# An antibody Fv against a colicin transporter

The target is a colicin transporter, possibly a single domain of it, and the binder is an antibody Fv.

Target sequence: MFLWISGFLKGDVEDDSLKYELTVRPQFEALVMGCLGWKSLDESADGEWLLTDEQVQQIAIALNERLPTELDLFIGVRE

Starting design: VH: QVQLQQPGAELVKPGASVKLSCKASGYTFTDGLMHWVKQRPGHGLEWIGEILPLLDLTNYNEKIQKKATLTADKSSSTAFMQLSSLTSEDSAVYYCARHVESDVMEVWGAGTTVTVSS VL: DILLTQSPAILSVSPGERVSFSCRASQSVYKYLHWYQQRTNGSPRLLIKYANELQSGIPSRFSGSGSGTDFTLSINSVESEDIANYYCQQNDELPVTFGSGTKLEIK

Predicted complex (target, then binder):
């Protein structure tokens, strides 16, 4: 199991294709969960969760990554 | 330019505690992780743990007897590591380190030499 | 934990020779393998990041190669200031781990 960030165009647009993806490396897994208030991957609900603007900023700092703020970014657990 | 300032030496008695400081300058202190690394004489480098000062999030090396508590003071841009219940095996140089443009430990303090002696 | 095995423990070479340092990981760390130099009484100094990226300010005689489990640091013409210990380090997963080091000596 690992954390995965996905990005899609904002708004009511017909293009629903994936525009951004990032696999959270194991090194950063606990930090990203800390940003979300999650205790473990097993305790997070299945599915994709929309990140707030604040969560995007915190996760970007934790990962030392530039995240595309023009997209809707989701986070989920993958197998 | 990013700099990490550490005191050069600490002399402590067995069983005591010591709090090591790492004062950061040249960047926004909350913009990343601070790492701590131990090096005993004649030994290699051993990662102790990390702290994200933005959220006070810490991760420790779970394979090592936990001796350290990592904290950060945002107002002074200073990271701290408290070492407790000191023994002679804790005599080492302790480095703080952080990234600049990547997630790699690019900038290192000069290290604090902790000597535990009776 | 990811074990990083460095070999040999000591390299003894003449000035101007090419030298290579080996680091082997117990599992794939992809490109997340980095190299440090530590001179006597000095702090670790980042040389190479992400297997093959030369750190700013490091002489071009240093280079890195490899991916996955098998990595090499090279100095194409050793200079006397290169006398030091050399460590590999991975940050693919926690805990961050270092190799045991290789000491470079000049004959």
């Amino acid at each position: 199991m690992f954390l995965w960030i996905s990005g899609f165009l904002k708004g009511d647009v017909e293009d629903d294709s994936l525009k951004y993806e990032l696999t959270v490396r194991p090194q950063f897994e606990a930090l990203v969960m800390g940003c979300l208030g999650w205790k473990s991957l097993d305790e997070s609900a299945d599915g994709e969760w929309l990140l707030t603007d604040e969560q995007v900023q915190q996760i970007a700092i934790a990962l030392n990554e530039r995240l595309p703020t023009e997209l809707d970014l989701f986070i989920g657990v993958r197998e | 330019q990013v700099q990490l300032q550490q005191p050069g030496a600490e002399l402590v008695k067995p069983g005591a505690s010591v709090k090591l400081s790492c004062k950061a300058s040249g960047y926004t202190f909350t913009d990343g992780l601070m790492h701590w690394v131990k090096q005993r004489p004649g030994h290699g480098l051993e990662w102790i743990g990390e702290i994200l000062p933005l959220l006070d999030l810490t991760n420790y090396n779970e394979k090592i007897q936990k001796k350290a508590t990592l904290t950060a003071d945002k107002s002074s841009s200073t990271a701290f590591m408290q070492l407790s219940s000191l023994t002679s095996e804790d005599s080492a140089v302790y480095y703080c380190a952080r990234h600049v443009e990547s997630d790699v430990m690019e900038v290192w303090g000069a290290g604090t030499t902790v000597t535990v002696s009776s | 934990d990811i074990l990083l095995t460095q070999s040999p423990a000591i390299l003894s070479v003449s000035p101007g020779e090419r030298v290579s340092f080996s680091c082997r990981a117990s599992q794939s760390v992809y490109k997340y393998l980095h190299w440090y130099q530590q001179r006597t009484n000095g702090s670790p100094r980042l040389l190479i990041k992400y297997a093959n990226e030369l750190q700013s300010g490091i002489p071009s005689r240093f280079s890195g190669s490899g991916s996955g489990t098998d990595f090499t640091l090279s100095i194409n013409s050793v200079e006397s200031e290169d006398i030091a210990n050399y460590y590999c380090q991975q940050n693919d997963e926690l805990p961050v781990t270092f190799g045991s080091g290789t000491k470079l000596e000049i004959k």

The target's site comprises helical residues from P26 to C35 and from Q58 to L63, flanked by the loop residues R25 and N64. Initially, heavy-chain CDR-H1 and CDR-H2 lie against the helices, CDR-H3 reaches N64, R25 and F28, and the light chain meets R25 to Q27. Numbering is sequential along each chain.

No experimental measurements stand behind these structures or outcomes; all are predictions.

## The I61 edge and the light-chain loops

Trial 1 is heavy-chain G32T, at a glycine that grazes target I61. Were the binder to take it on, the predicted result would be a loss of binding. Threonine makes no stable target contact, and its branched side chain may fit the loop less easily than glycine.

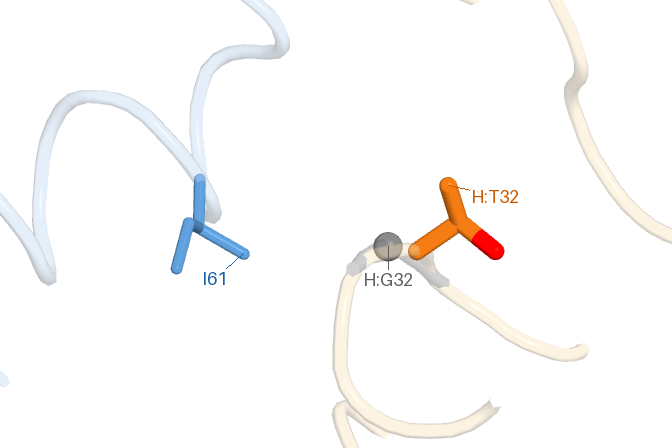
Heavy-chain G32T beside target I61, with the old side chain gray, the new one orange and target residues blue. In every panel, a dashed line is a polar contact in that particular model; only those that persist from model to model count as bonds in the text.

Trial 2 is light-chain V96L, at a valine with no lasting hold on the target. The binding outlook is likely positive. Leucine packs against target Q27, probably because its extra carbon bridges a gap that valine leaves open. V96L enters the running best.

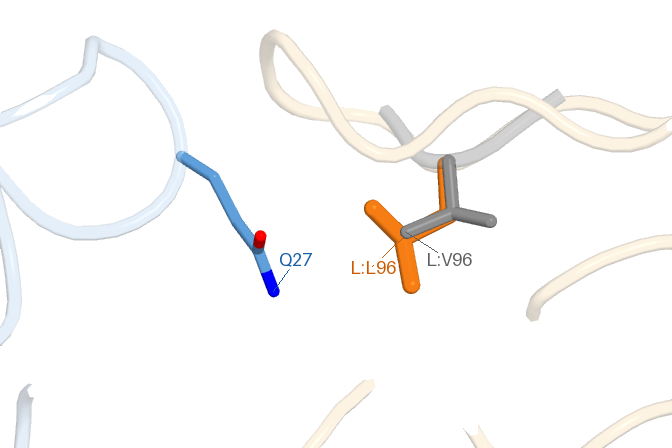
Light-chain V96L with target Q27.

Trial 3 is light-chain Y32E, replacing a tyrosine that rests against target R25. As modeled, it appears to impair binding. Glutamate still packs there and adds a salt bridge, but the backbone hydrogen bond between light-chain D92 and target Q27 disappears. The charge pair seemingly cannot make up for losing that bond and the aromatic ring.

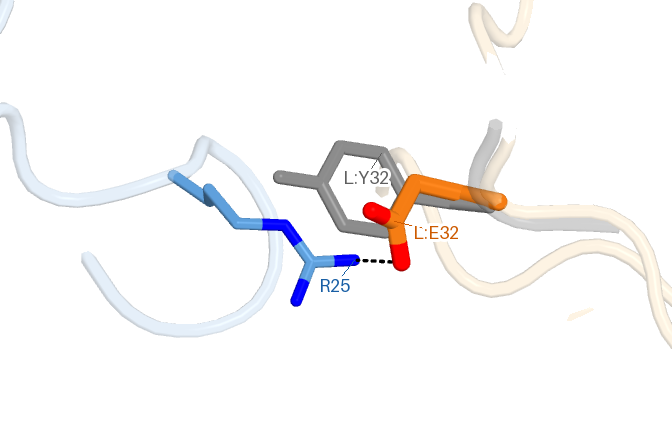
Light-chain Y32E with target R25.

Trial 4 is light-chain E93Q, at a glutamate lying against target P26. With it, the binder is predicted to bind about as tightly. Glutamine only brushes P26 and Q27, suggesting that neither the charge nor close packing matters much here. The running best stays unchanged.

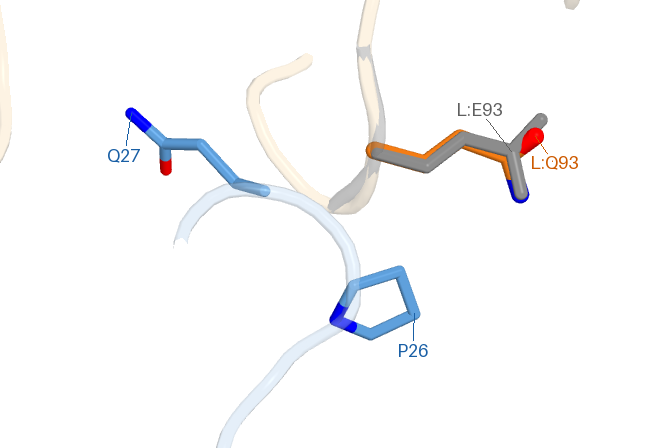
Light-chain E93Q with target P26 and Q27.

Trial 5 is light-chain L94E, at a leucine packed against target Q27. Adopting it would, by prediction, weaken binding. Glutamate keeps the contact, so the cost may come from partly burying a charge with no oppositely charged partner.

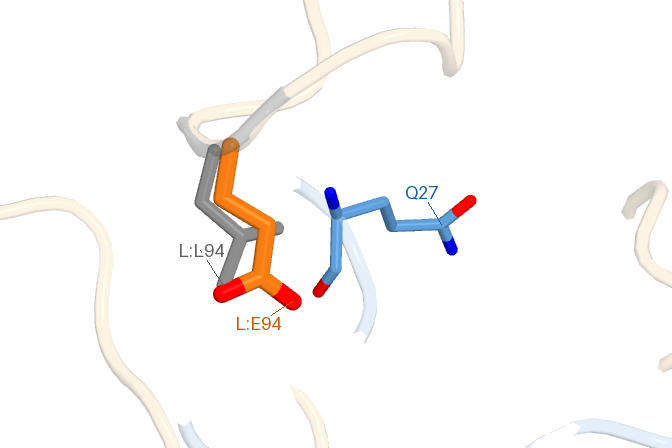
Light-chain L94E with target Q27.

## The heavy chain along the helices and N64

Trial 6 is heavy-chain L33W, at a leucine that sits against target L31. The predicted outlook is strongly negative. The complex cannot be modeled with confidence, so new contacts are unknown. One plausible reading is that the indole ring is too bulky for a space that suits leucine.

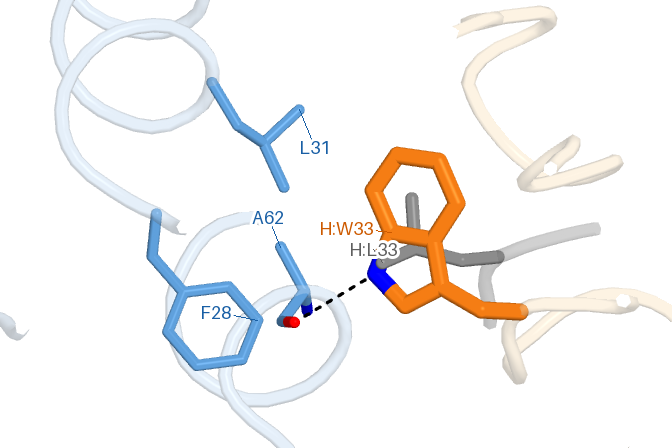
Heavy-chain L33W with target F28, L31 and A62.

Trial 7 combines heavy-chain D31Y + D103N with light-chain L96S. Beforehand, D31 grazes target I61, D103 forms a salt bridge with R25 and packs on F28, and L96 meets Q27. The modeled combination appears to impair binding severely.

Y31 now packs against I61. N103 keeps F28 and hydrogen-bonds to N64 and the L63 backbone, but gives up the salt bridge, while S96 loses Q27. Elsewhere, heavy-chain L57 gains target L31, and light-chain D92 trades its backbone bond with Q27 for a salt bridge with R25. The losses probably outweigh the gains, though no single substitution can be blamed.

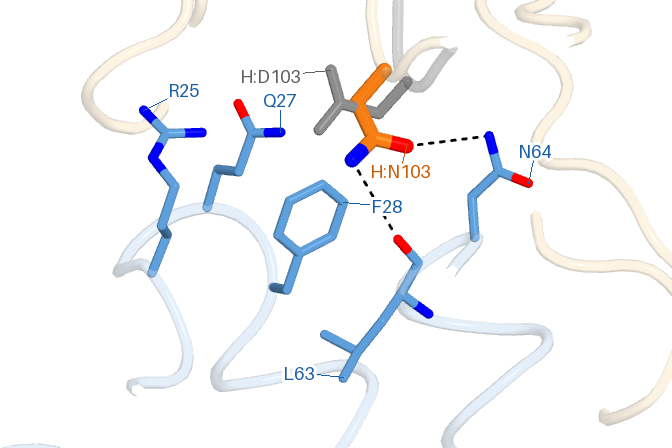
Heavy-chain D103N with target R25, Q27, F28, L63 and N64.

Trial 8 is heavy-chain S102I, at a serine whose backbone hydrogen-bonds to target N64. With it, the binder is expected to bind less tightly. Isoleucine scarcely reaches N64 and the bond is gone, perhaps because its bulk shifts the loop.

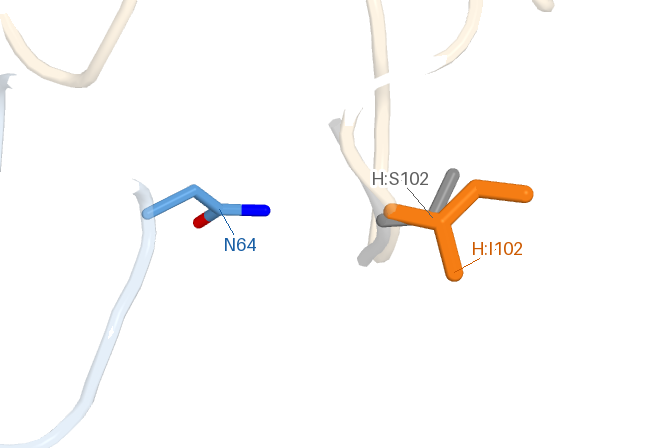
Heavy-chain S102I with target N64.

Trial 9 is heavy-chain L57F, at a leucine lying over target G34. Were the binder to carry it, the computed result would be a large loss of binding. Phenylalanine spreads across A30, L31 and G34, and heavy-chain L52 gains target L31, but heavy-chain L54 loses Q58. The rigid ring may push CDR-H2 out of its seat, so that broader contact gives a poorer fit.

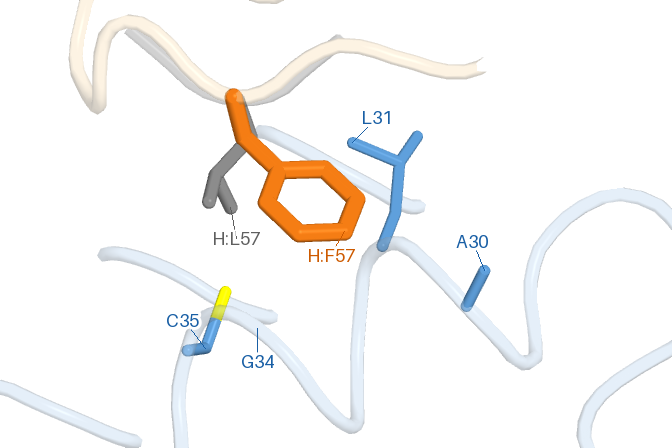
Heavy-chain L57F with target A30, L31, G34 and C35.

## Around R25 and N64

Trial 10 is light-chain Y32W, returning to the tyrosine against target R25. The binding outlook is likely neutral. Tryptophan packs on the same arginine, presumably offering an equivalent flat face. The running best keeps tyrosine.

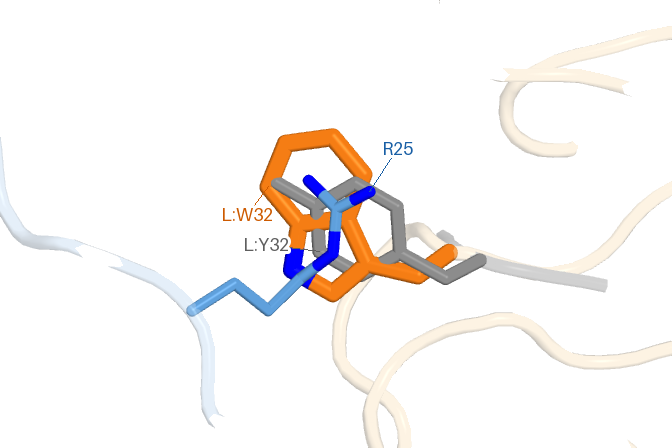
Light-chain Y32W with target R25.

Trial 11 is light-chain Y32T, again replacing the ring beside target R25. In the model, this appears to weaken binding. Threonine still touches R25 but offers less surface. Taken with glutamate and tryptophan, it suggests a preference for an aromatic ring, which can stack against arginine's guanidinium group.

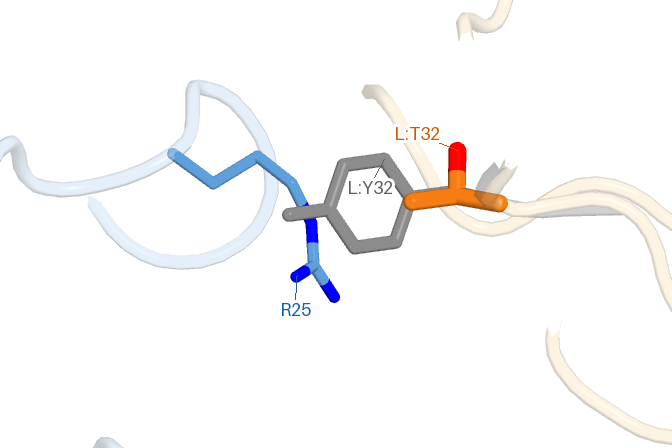
Light-chain Y32T with target R25.

Trial 12 combines heavy-chain S102T with light-chain Y32F + L96V. The old residues respectively bond to target N64 through the backbone, pack on R25 and pack on Q27. With these substitutions, the binder is predicted to bind less tightly. T102 and F32 preserve their contacts, whereas V96 loses Q27. Undoing trial 2 is the likeliest cause, although the other substitutions may contribute.

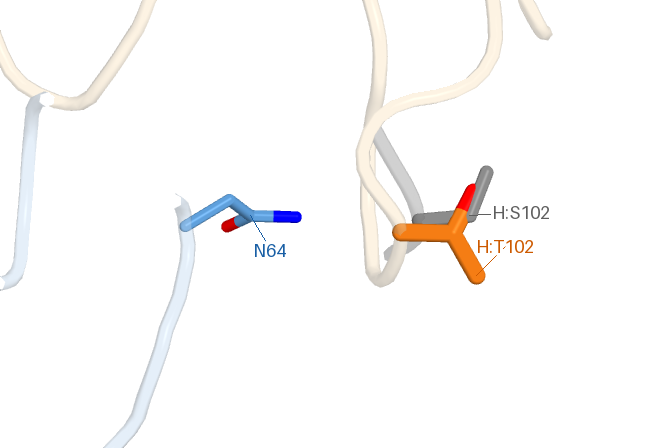
Heavy-chain S102T with target N64.

Trial 13 is heavy-chain H99P, at a histidine packed against target N64. Taking it on would bring a predicted improvement in binding. Proline has little contact with N64, but neighboring heavy-chain V100 gains a backbone hydrogen bond to it. Proline restricts backbone rotation and may hold CDR-H3 in a shape that presents this bond. H99P joins the running best.

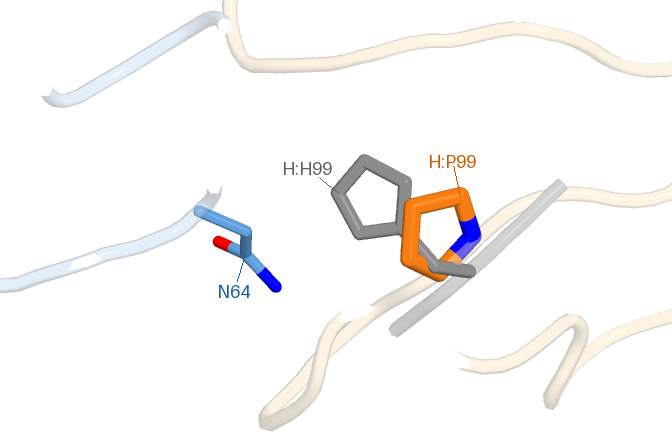
Heavy-chain H99P with target N64.

## CDR-L3 and the margins of the site

Trial 14 is light-chain E93A, shortening the glutamate against target P26. The binding outlook is likely neutral. Alanine still packs on P26, which, together with E93Q, suggests that the carboxylate contributes little. The running best retains glutamate.

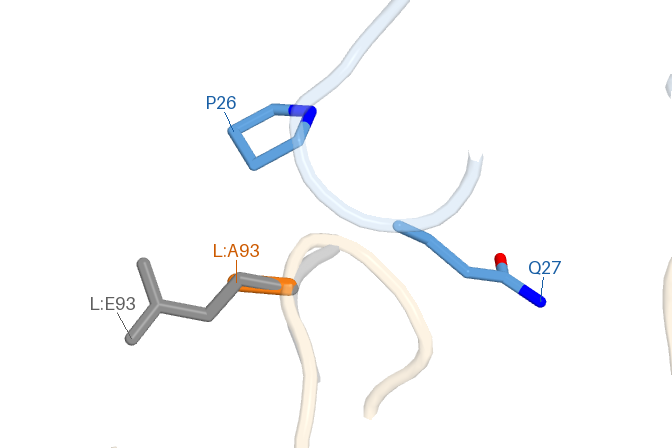
Light-chain E93A with target P26 and Q27.

Trial 15 combines heavy-chain M105I with light-chain N91S + D92W. M105 has no persistent target contact. N91 bonds to target R25 through its backbone and both packs on and hydrogen-bonds to Q27, while D92 shares a backbone-to-backbone bond with Q27. The modeled combination appears to enhance binding.

I105 remains away from the target, and S91 keeps the R25 bond but releases Q27. W92 preserves the backbone bond with Q27 and adds packing against R25 and P26. An indole covering arginine and proline is a plausible source of the gain, but its effect is not isolated. The whole set enters the running best.

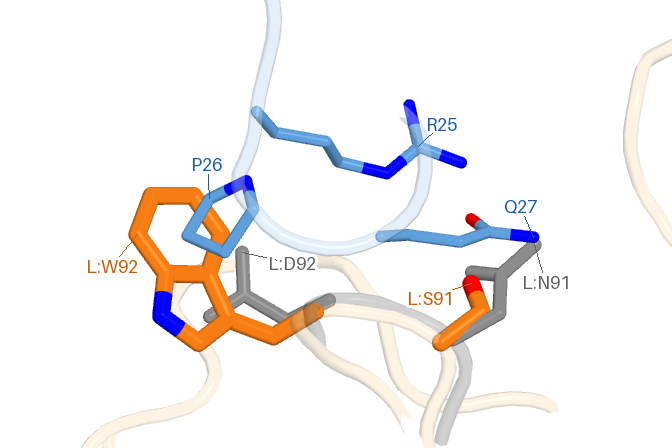
Light-chain N91S + D92W with target R25, P26 and Q27.

Trial 16 is heavy-chain D31N, at an aspartate that skims target I61. With it, the binder is expected to bind about as tightly. Asparagine makes the same glancing contact, so charge seems unimportant at this edge. The substitution is not carried forward.

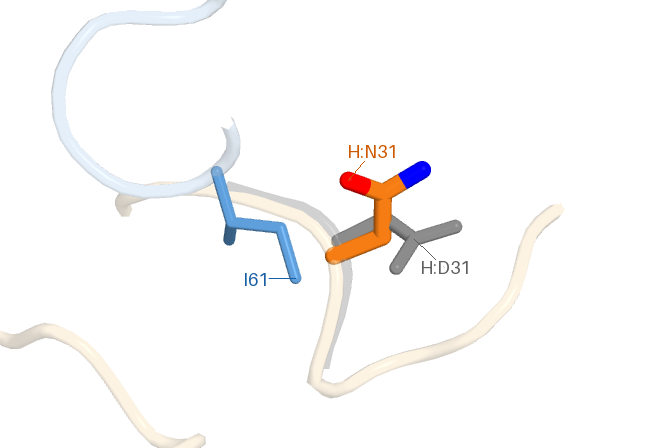
Heavy-chain D31N with target I61.

## The assembled interface

The overall best comes from trial 15 and carries heavy-chain H99P + M105I and light-chain N91S + D92W + V96L. It is predicted to bind far better than the starting design, with a confidently modeled interface.

Final design: VH: QVQLQQPGAELVKPGASVKLSCKASGYTFTDGLMHWVKQRPGHGLEWIGEILPLLDLTNYNEKIQKKATLTADKSSSTAFMQLSSLTSEDSAVYYCARPVESDVIEVWGAGTTVTVSS VL: DILLTQSPAILSVSPGERVSFSCRASQSVYKYLHWYQQRTNGSPRLLIKYANELQSGIPSRFSGSGSGTDFTLSINSVESEDIANYYCQQSWELPLTFGSGTKLEIK

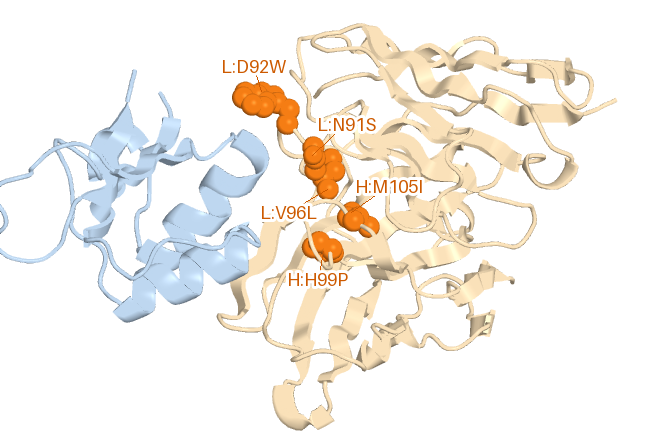
The final complex, with the target pale blue, the binder pale orange and side chains that differ from the start as orange spheres.

## What this target wants

Along the target's helices, the predictions favor heavy-chain leucines at 33, 52, 54, 55 and 57, covering L31, G34, C35, Q58, I61 and A62. Only 33 and 57 are varied, and both fare badly with a larger aromatic ring. Glycine is preferred over threonine at heavy-chain 32.

At target N64, they favor backbone hydrogen bonds from heavy-chain V100 and S102, with proline at 99 and no bulky isoleucine at 102. Heavy-chain D103 supplies a salt bridge to R25 and packs on F28, though its contribution is never tested alone.

From target R25 to Q27, they favor tyrosine or tryptophan at light-chain 32, leucines at 94 and 96, and intact backbone bonds from 91 and 92. Tryptophan at 92 is supported as part of a combination. Light-chain 93 and heavy-chain 31 tolerate losing their charge.

The predictions argue against glutamate at light-chain 32 or 94, threonine at 32 and a shorter side chain at 96, and against added contacts that come at the expense of the existing fit.